The binder covered a largely helical surface of an ACB domain-containing protein from Protostomia. There, a tyrosine and several leucines lay among aspartates and lysines, beside a loop carrying an isoleucine and a threonine.

The target sequence, possibly one domain of the protein, was: MTEVQTFDEAVSRVRDLTQKPSDDELLELYGLFKQATEGDNTADRPGITNLKGRYKWDSWTAKKGLSKEDAQNEYVAKVKQLMTKYEHS

The starting binder, a nanobody (VHH), was: QVQLQESGGGLVQPGGSLRLSCIASGRTSRIFAMGWFRQVPGKERTFVSGIVWDRGDAYYVNSVKGRFTISRDRAKNTVYLQMNSLKPEDTAVYYCAASDLQDDYSYWGQGTQVTVSS

Modelled complex:
Amino acid sequence: MTEVQTFDEAVSRVRDLTQKPSDDELLELYGLFKQATEGDNTADRPGITNLKGRYKWDSWTAKKGLSKEDAQNEYVAKVKQLMTKYEHS
Amino acid sequence: QVQLQESGGGLVQPGGSLRLSCIASGRTSRIFAMGWFRQVPGKERTFVSGIVWDRGDAYYVNSVKGRFTISRDRAKNTVYLQMNSLKPEDTAVYYCAASDLQDDYSYWGQGTQVTVSS
Repeated sequence: MTEVQTFDEAVSRVRDLTQKPSDDELLELYGLFKQATEGDNTADRPGITNLKGRYKWDSWTAKKGLSKEDAQNEYVAKVKQLMTKYEHS
Repeated sequence: QVQLQESGGGLVQPGGSLRLSCIASGRTSRIFAMGWFRQVPGKERTFVSGIVWDRGDAYYVNSVKGRFTISRDRAKNTVYLQMNSLKPEDTAVYYCAASDLQDDYSYWGQGTQVTVSS
């Protein structure tokens, strides 16, 4: 069983999940990833013609204020949780 | 991947009603949202209504609010658009569309004609 310890390992290992996480779990991962790599969201919110983009934007904005390091740690913790919950290679 | 098939279009008098259906098949577990766009000849497709598949949150362009209702039946992989109080300006080809969170692709149906004329 491979232990996930770093952000880079977590980003790689999430692709090993063989079951699809829920949309809410995927949005959480997206928001943490963007906060961890780019910091606070400063982009404009997409309009209703782009619902995917709006929900992604909201998920990133919900992480506003987390440092990049804290967001990385939360991302790692979330990936560990998902790998316990779902089948993976 | 995801295939979409619309039905329910037709000719109706002003003030009438139609119900559009769109059945999704294939890798439907990937669907995040479904919706309807419409196109009149010579114009770009424009958003009409959308629904987030799991949460059920519904969205409408202002010109159809109060007249159109989007809904879904998750068991049948189907989205519906109930169109009431139809006006001649609602005349268009209506396209079903779907998206997911992970891919950049949008999925589209072939379209169904709605004509509102006396």

Residues were numbered sequentially along each chain, not by an antibody scheme. All structures were computed, and changes in binding reflect a prediction model's assessment of each interface, not measurement. Each variant was made from the best design so far, the incumbent, and compared with it; mutations were carried forward only where stated.

## F32Y

F32, in CDR1, rested against the target's D23, K52 and Y55. F32Y gave a far worse predicted binder. No reliable binding pose emerged, suggesting that the site could not accommodate even an added hydroxyl.

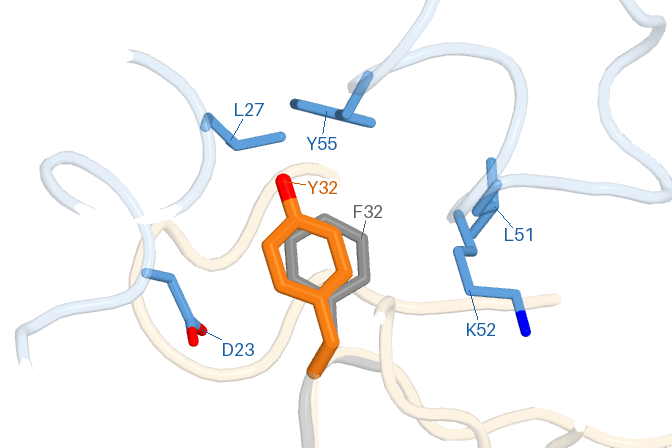
F32Y is overlaid on the earlier pose, with the old side chain gray, the new one orange, and target D23, L27, L51, K52 and Y55 blue. In every panel, a dashed line is a polar contact in that particular model; the text follows the consensus of the predictions, so the two can differ.

## D104E

D104, in CDR3, only grazed the target's K52. In the model, the D104E mutant looked neither better nor worse. Glutamate kept both the charge and the marginal contact, so its extra length probably mattered little.

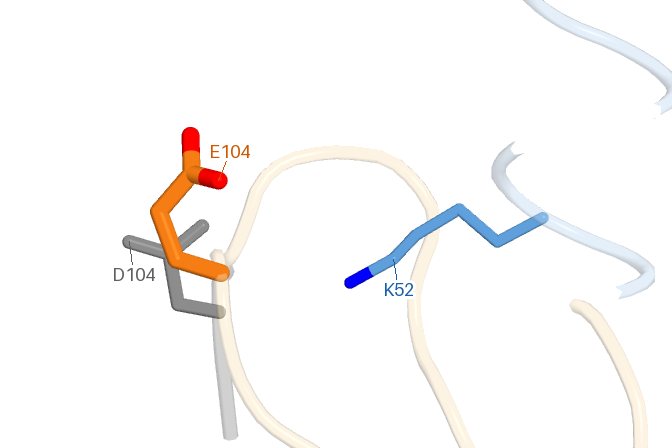
D104E is shown beside target K52.

## Y59W

Y59, in CDR2, packed against target I48 and L51 and hydrogen-bonded to Y55. Following Y59W, the target was predicted to be bound far worse than by the incumbent. The nanobody could not be placed with confidence, perhaps because tryptophan is bulkier and lacks the hydroxyl.

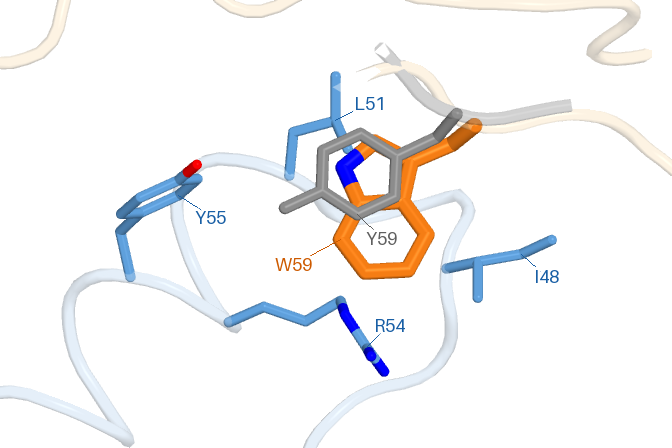
Y59W is shown with target I48, L51, R54 and Y55.

## V52I

V52, in CDR2, lay against the target's Y55. V52I made essentially no difference to predicted binding. Isoleucine reached target L51 as well as Y55, but binder A33 lost its contact with L51, so gain and loss may have cancelled.

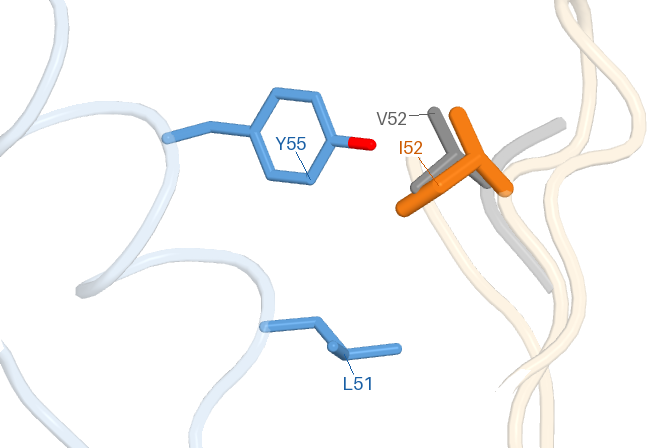
V52I appears with target L51 and Y55.

## L101D

L101, in CDR3, contacted target D23, L27 and K56, and its backbone hydrogen-bonded to K56. The modelled L101D mutant looked like a large step backward. Its pose was uncertain; a carboxylate probably suited neither the nonpolar L27 nor the like-charged D23.

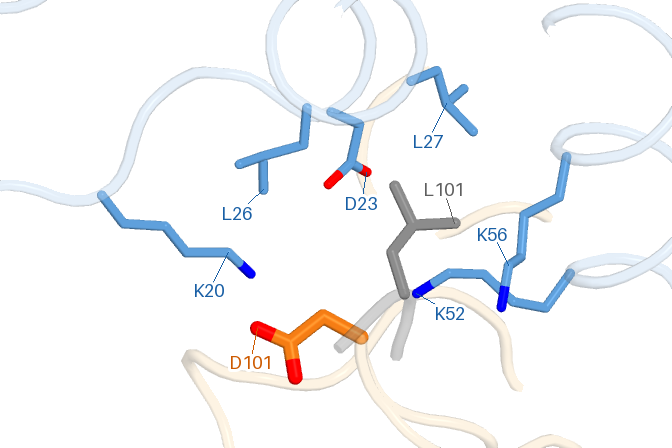
L101D is shown among target K20, D23, L26, L27, K52 and K56.

## Y59L

Leucine replaced binder Y59, whose partners were target I48, L51 and Y55. Following Y59L, binding was expected to be far weaker than the incumbent's. No dependable pose was found, suggesting that hydrophobicity alone could not substitute for the flat ring and its hydroxyl.

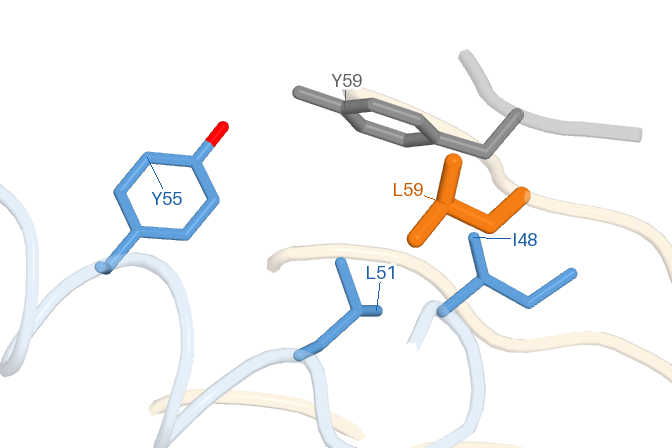
Y59L appears with target I48, L51 and Y55.

## Y59V

The same tyrosine, spanning target I48, L51 and Y55, was changed to valine. Y59V yielded a worse predicted binder. Valine retained L51 but lost I48 and the hydrogen bond to Y55, which plausibly caused the decline. The contacts did not explain why it cost less than leucine.

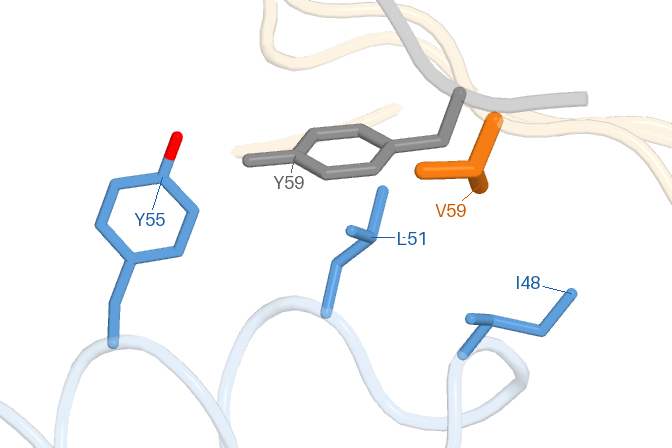
Y59V is shown with target I48, L51 and Y55.

## G50Y

G50, in CDR2, made only glancing contact with the target's L51. In the prediction, the G50Y mutant looked like a severe setback. The complex could not be modelled confidently, possibly because the ring needed space that the target occupied.

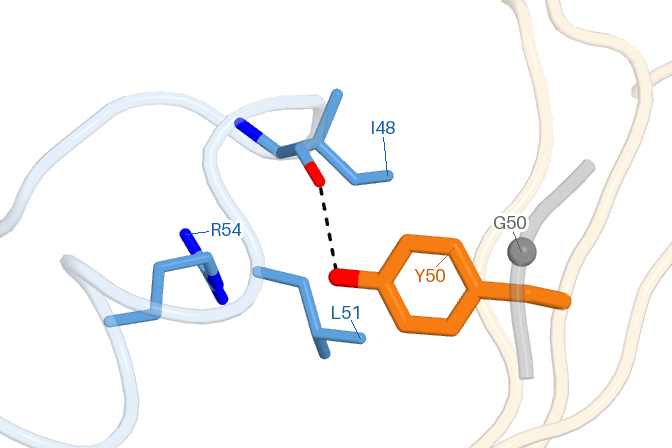
G50Y appears with target I48, L51 and R54.

## M34V

M34, in CDR1, had no consistent contact with the target. Following M34V, the target was predicted to be bound better, and this variant became the incumbent. Valine likewise made no lasting contact, and the backbone of binder D103 lost its hydrogen bond to target K52. The contacts did not explain the gain, although altered packing within the nanobody might have adjusted its loops.

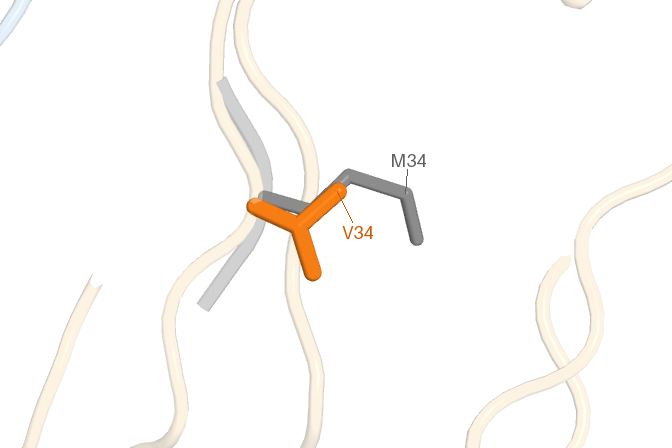
M34V is shown with no target residue close enough to draw.

## D103Y

D103, in CDR3, now only brushed the target's K52. D103Y produced a worse computed binder. Tyrosine found no stable partner, while binder L101 gained packing against target K56 but lost its backbone hydrogen bond to that residue and its contact with L26. The larger side chain may have shifted the loop.

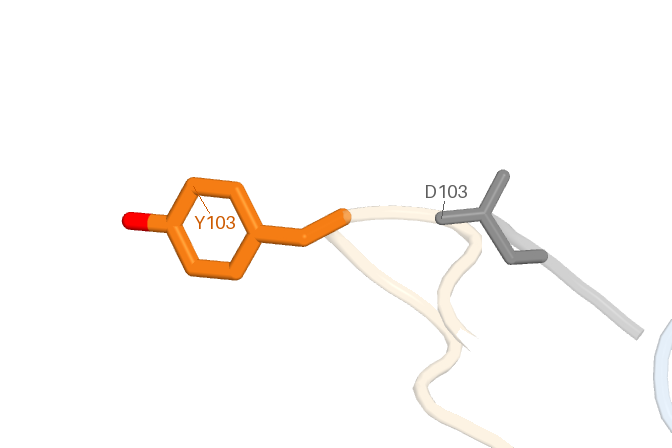
D103Y is shown with the old binder overlaid on the new pose and no target residue nearby.

## D100T

D100, also in CDR3, scarcely reached the target's K52. The modelled D100T mutant looked like an improvement, and the mutation joined M34V in the incumbent. Threonine touched K52 just as lightly, leaving the gain unexplained by contacts; an effect on loop conformation was one possibility.

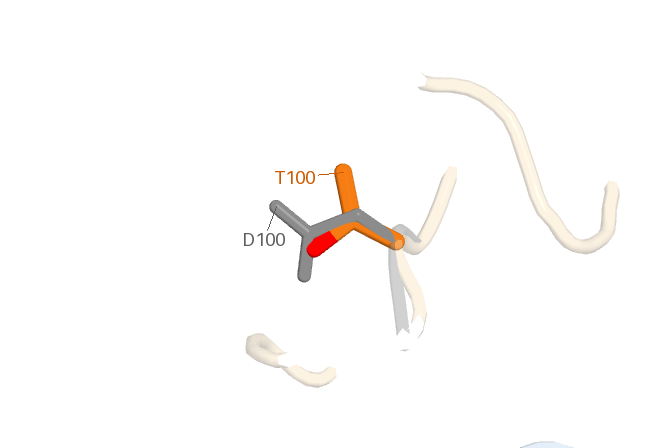
D100T appears without any target residue in range.

## V52L

Leucine replaced binder V52, which rested on target Y55. Following V52L, predicted binding fell far below the incumbent's. Leucine contacted target L51 and Y55, and binder D104 gained packing against K52. However, binder F32 lost target L51 and binder R55 lost target Y55, suggesting that leucine's differently branched shape displaced its neighbours.

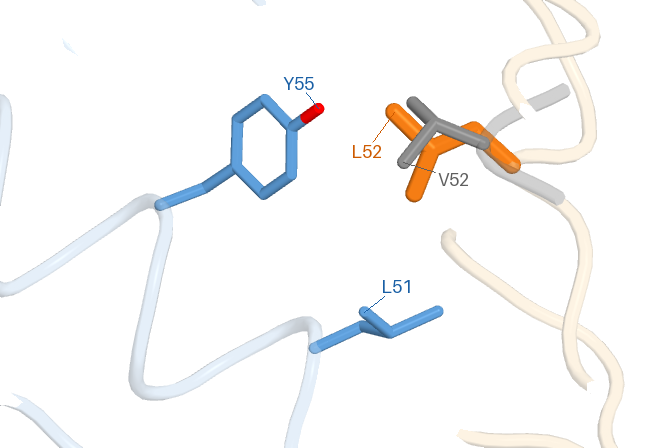
V52L is shown with target L51 and Y55.

## Q102E

Q102, in CDR3, lay at the edge of contact with target K52 and K56. Q102E left predicted binding about the same. Glutamate remained marginal to both lysines, apparently too peripheral to profit from their opposite charge.

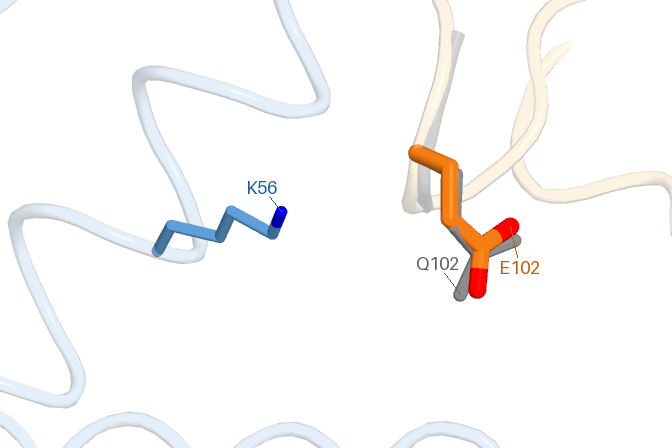
Q102E appears beside target K56.

## D57Y

D57, in CDR2, hydrogen-bonded to the target's Y55. In the model, the D57Y mutant looked like a major step backward. The new tyrosine only skimmed Y55, and binder Y59 lost its packing there, although binder D104 gained packing against target K52. Exchanging a compact hydrogen-bond acceptor for a large ring probably disrupted the arrangement around Y55.

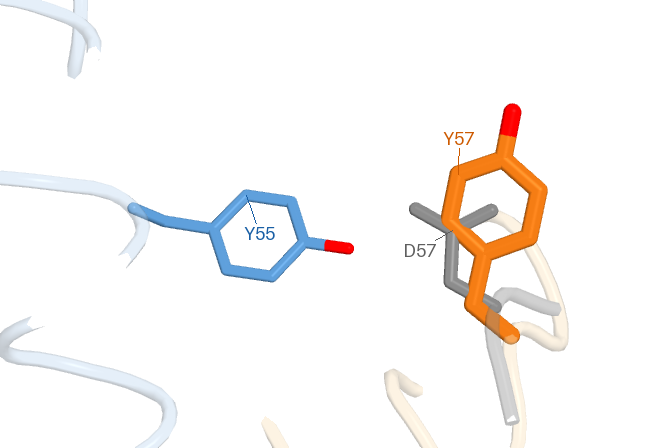
D57Y is shown beside target Y55.

## V52F

An aromatic ring replaced binder V52, against target Y55. Following V52F, the target was expected to be bound much more poorly than by the incumbent. No trustworthy pose resulted, consistent with a space too confined for phenylalanine.

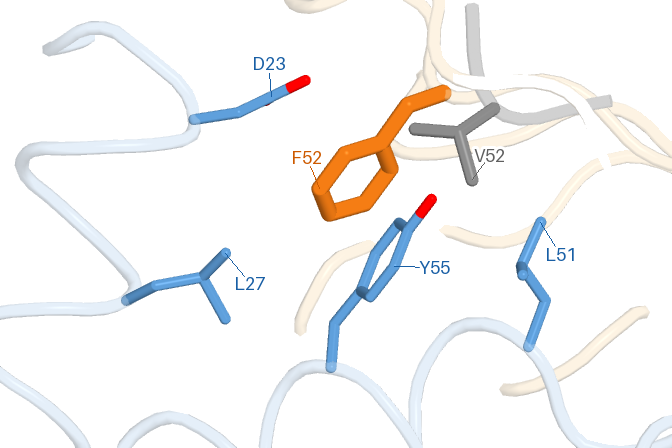
V52F appears among target D23, L27, L51 and Y55.

## V52M

The same valine, in contact with target Y55, was changed to methionine. V52M gave a far worse modelled binder. Its placement was unresolved, suggesting that a long, flexible chain could not stand in for the β-branched shape shared by valine and isoleucine.

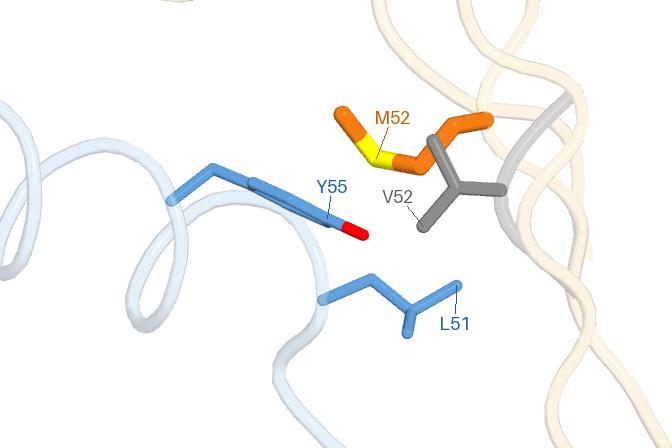
V52M is shown with target L51 and Y55.

## D103E

Binder D103, in faint contact with target K52, was lengthened to glutamate. In the prediction, the D103E mutant looked level with the incumbent. The contact stayed faint, and a similar acidic side chain presumably disturbed the loop less than tyrosine had.

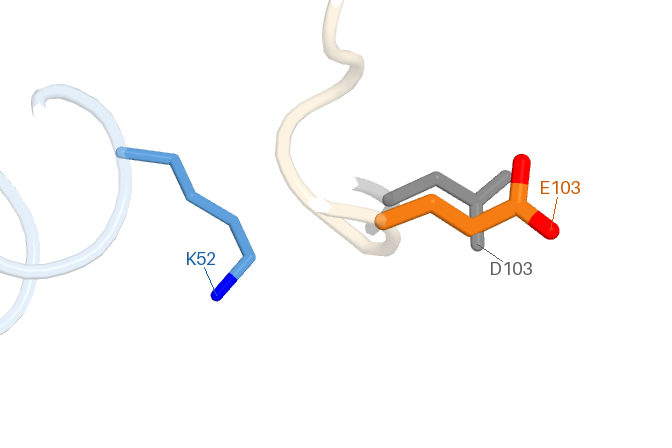
D103E appears beside target K52.

## F32I

In the incumbent, F32 packed against target D23, L51, K52 and Y55. Following F32I, binding was predicted to be far worse. The model settled on no convincing pose; isoleucine probably could not span the surface covered by the phenyl ring.

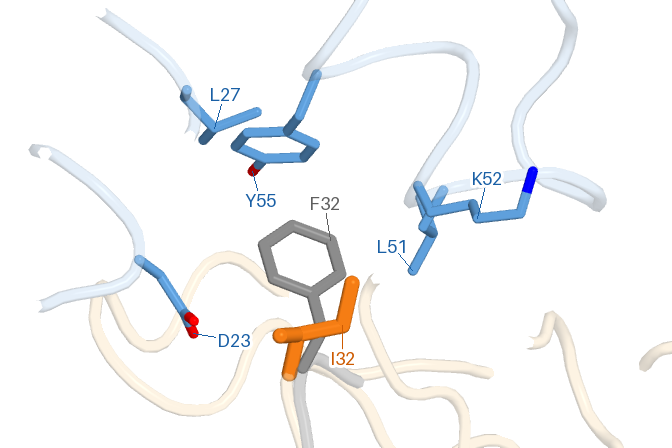
F32I is overlaid on the earlier pose with target D23, L27, L51, K52 and Y55.

## D54E

D54, in CDR2, sat close to the like-charged D23 of the target. D54E yielded a better predicted binder and was retained. Glutamate was still near that negative charge, but now packed against D23 and hydrogen-bonded to its backbone, so the extra reach probably helped. Binder D104 also gained packing against target K52, although that contact had appeared in much poorer variants too.

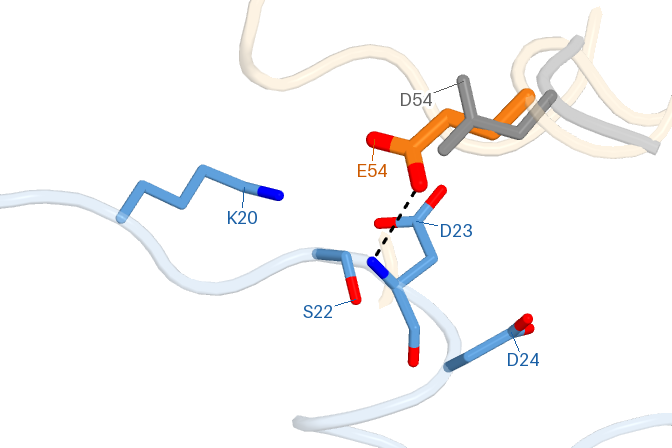
D54E is shown with target K20, S22, D23 and D24.

## The resulting design

The best design combined M34V, D100T and D54E, and was predicted to bind far better than the starting nanobody, with a confidently modelled interface.

Its sequence was: QVQLQESGGGLVQPGGSLRLSCIASGRTSRIFAVGWFRQVPGKERTFVSGIVWERGDAYYVNSVKGRFTISRDRAKNTVYLQMNSLKPEDTAVYYCAASTLQDDYSYWGQGTQVTVSS

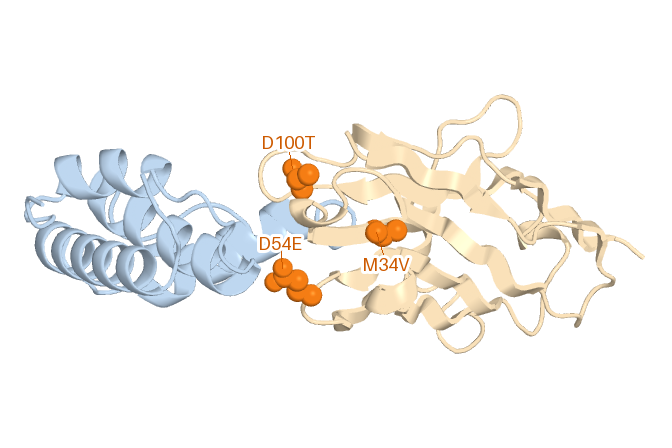
The final complex is shown with the target pale blue, the binder pale orange, and side chains that differ from the start as orange spheres.

The predictions favored a binder fitted closely around the target's L51 and Y55. This meant phenylalanine at binder position 32, β-branched valine or isoleucine at 52, and aspartate at 57 and tyrosine at 59, both hydrogen-bonding to Y55. Leucine at 101 covered target L26 and L27, while glutamate at 54 reached the backbone of target D23. Other contacts went untested by mutation: binder A33 met target L51, binder F47 met I48 and T49, and binder R55 formed a salt bridge with D24.

At the periphery, the predictions favored valine at 34 and threonine at 100, for reasons the contacts did not reveal. Glutamate was tolerated without benefit at 102, 103 and 104, although binder D104 formed a salt bridge with target K52 in the final model. The changes to avoid were large rings at 50, 57 and 103, a negative charge at 101, leucine, methionine or phenylalanine at 52, and replacement of F32 or Y59, where even related aromatic residues sharply reduced predicted binding.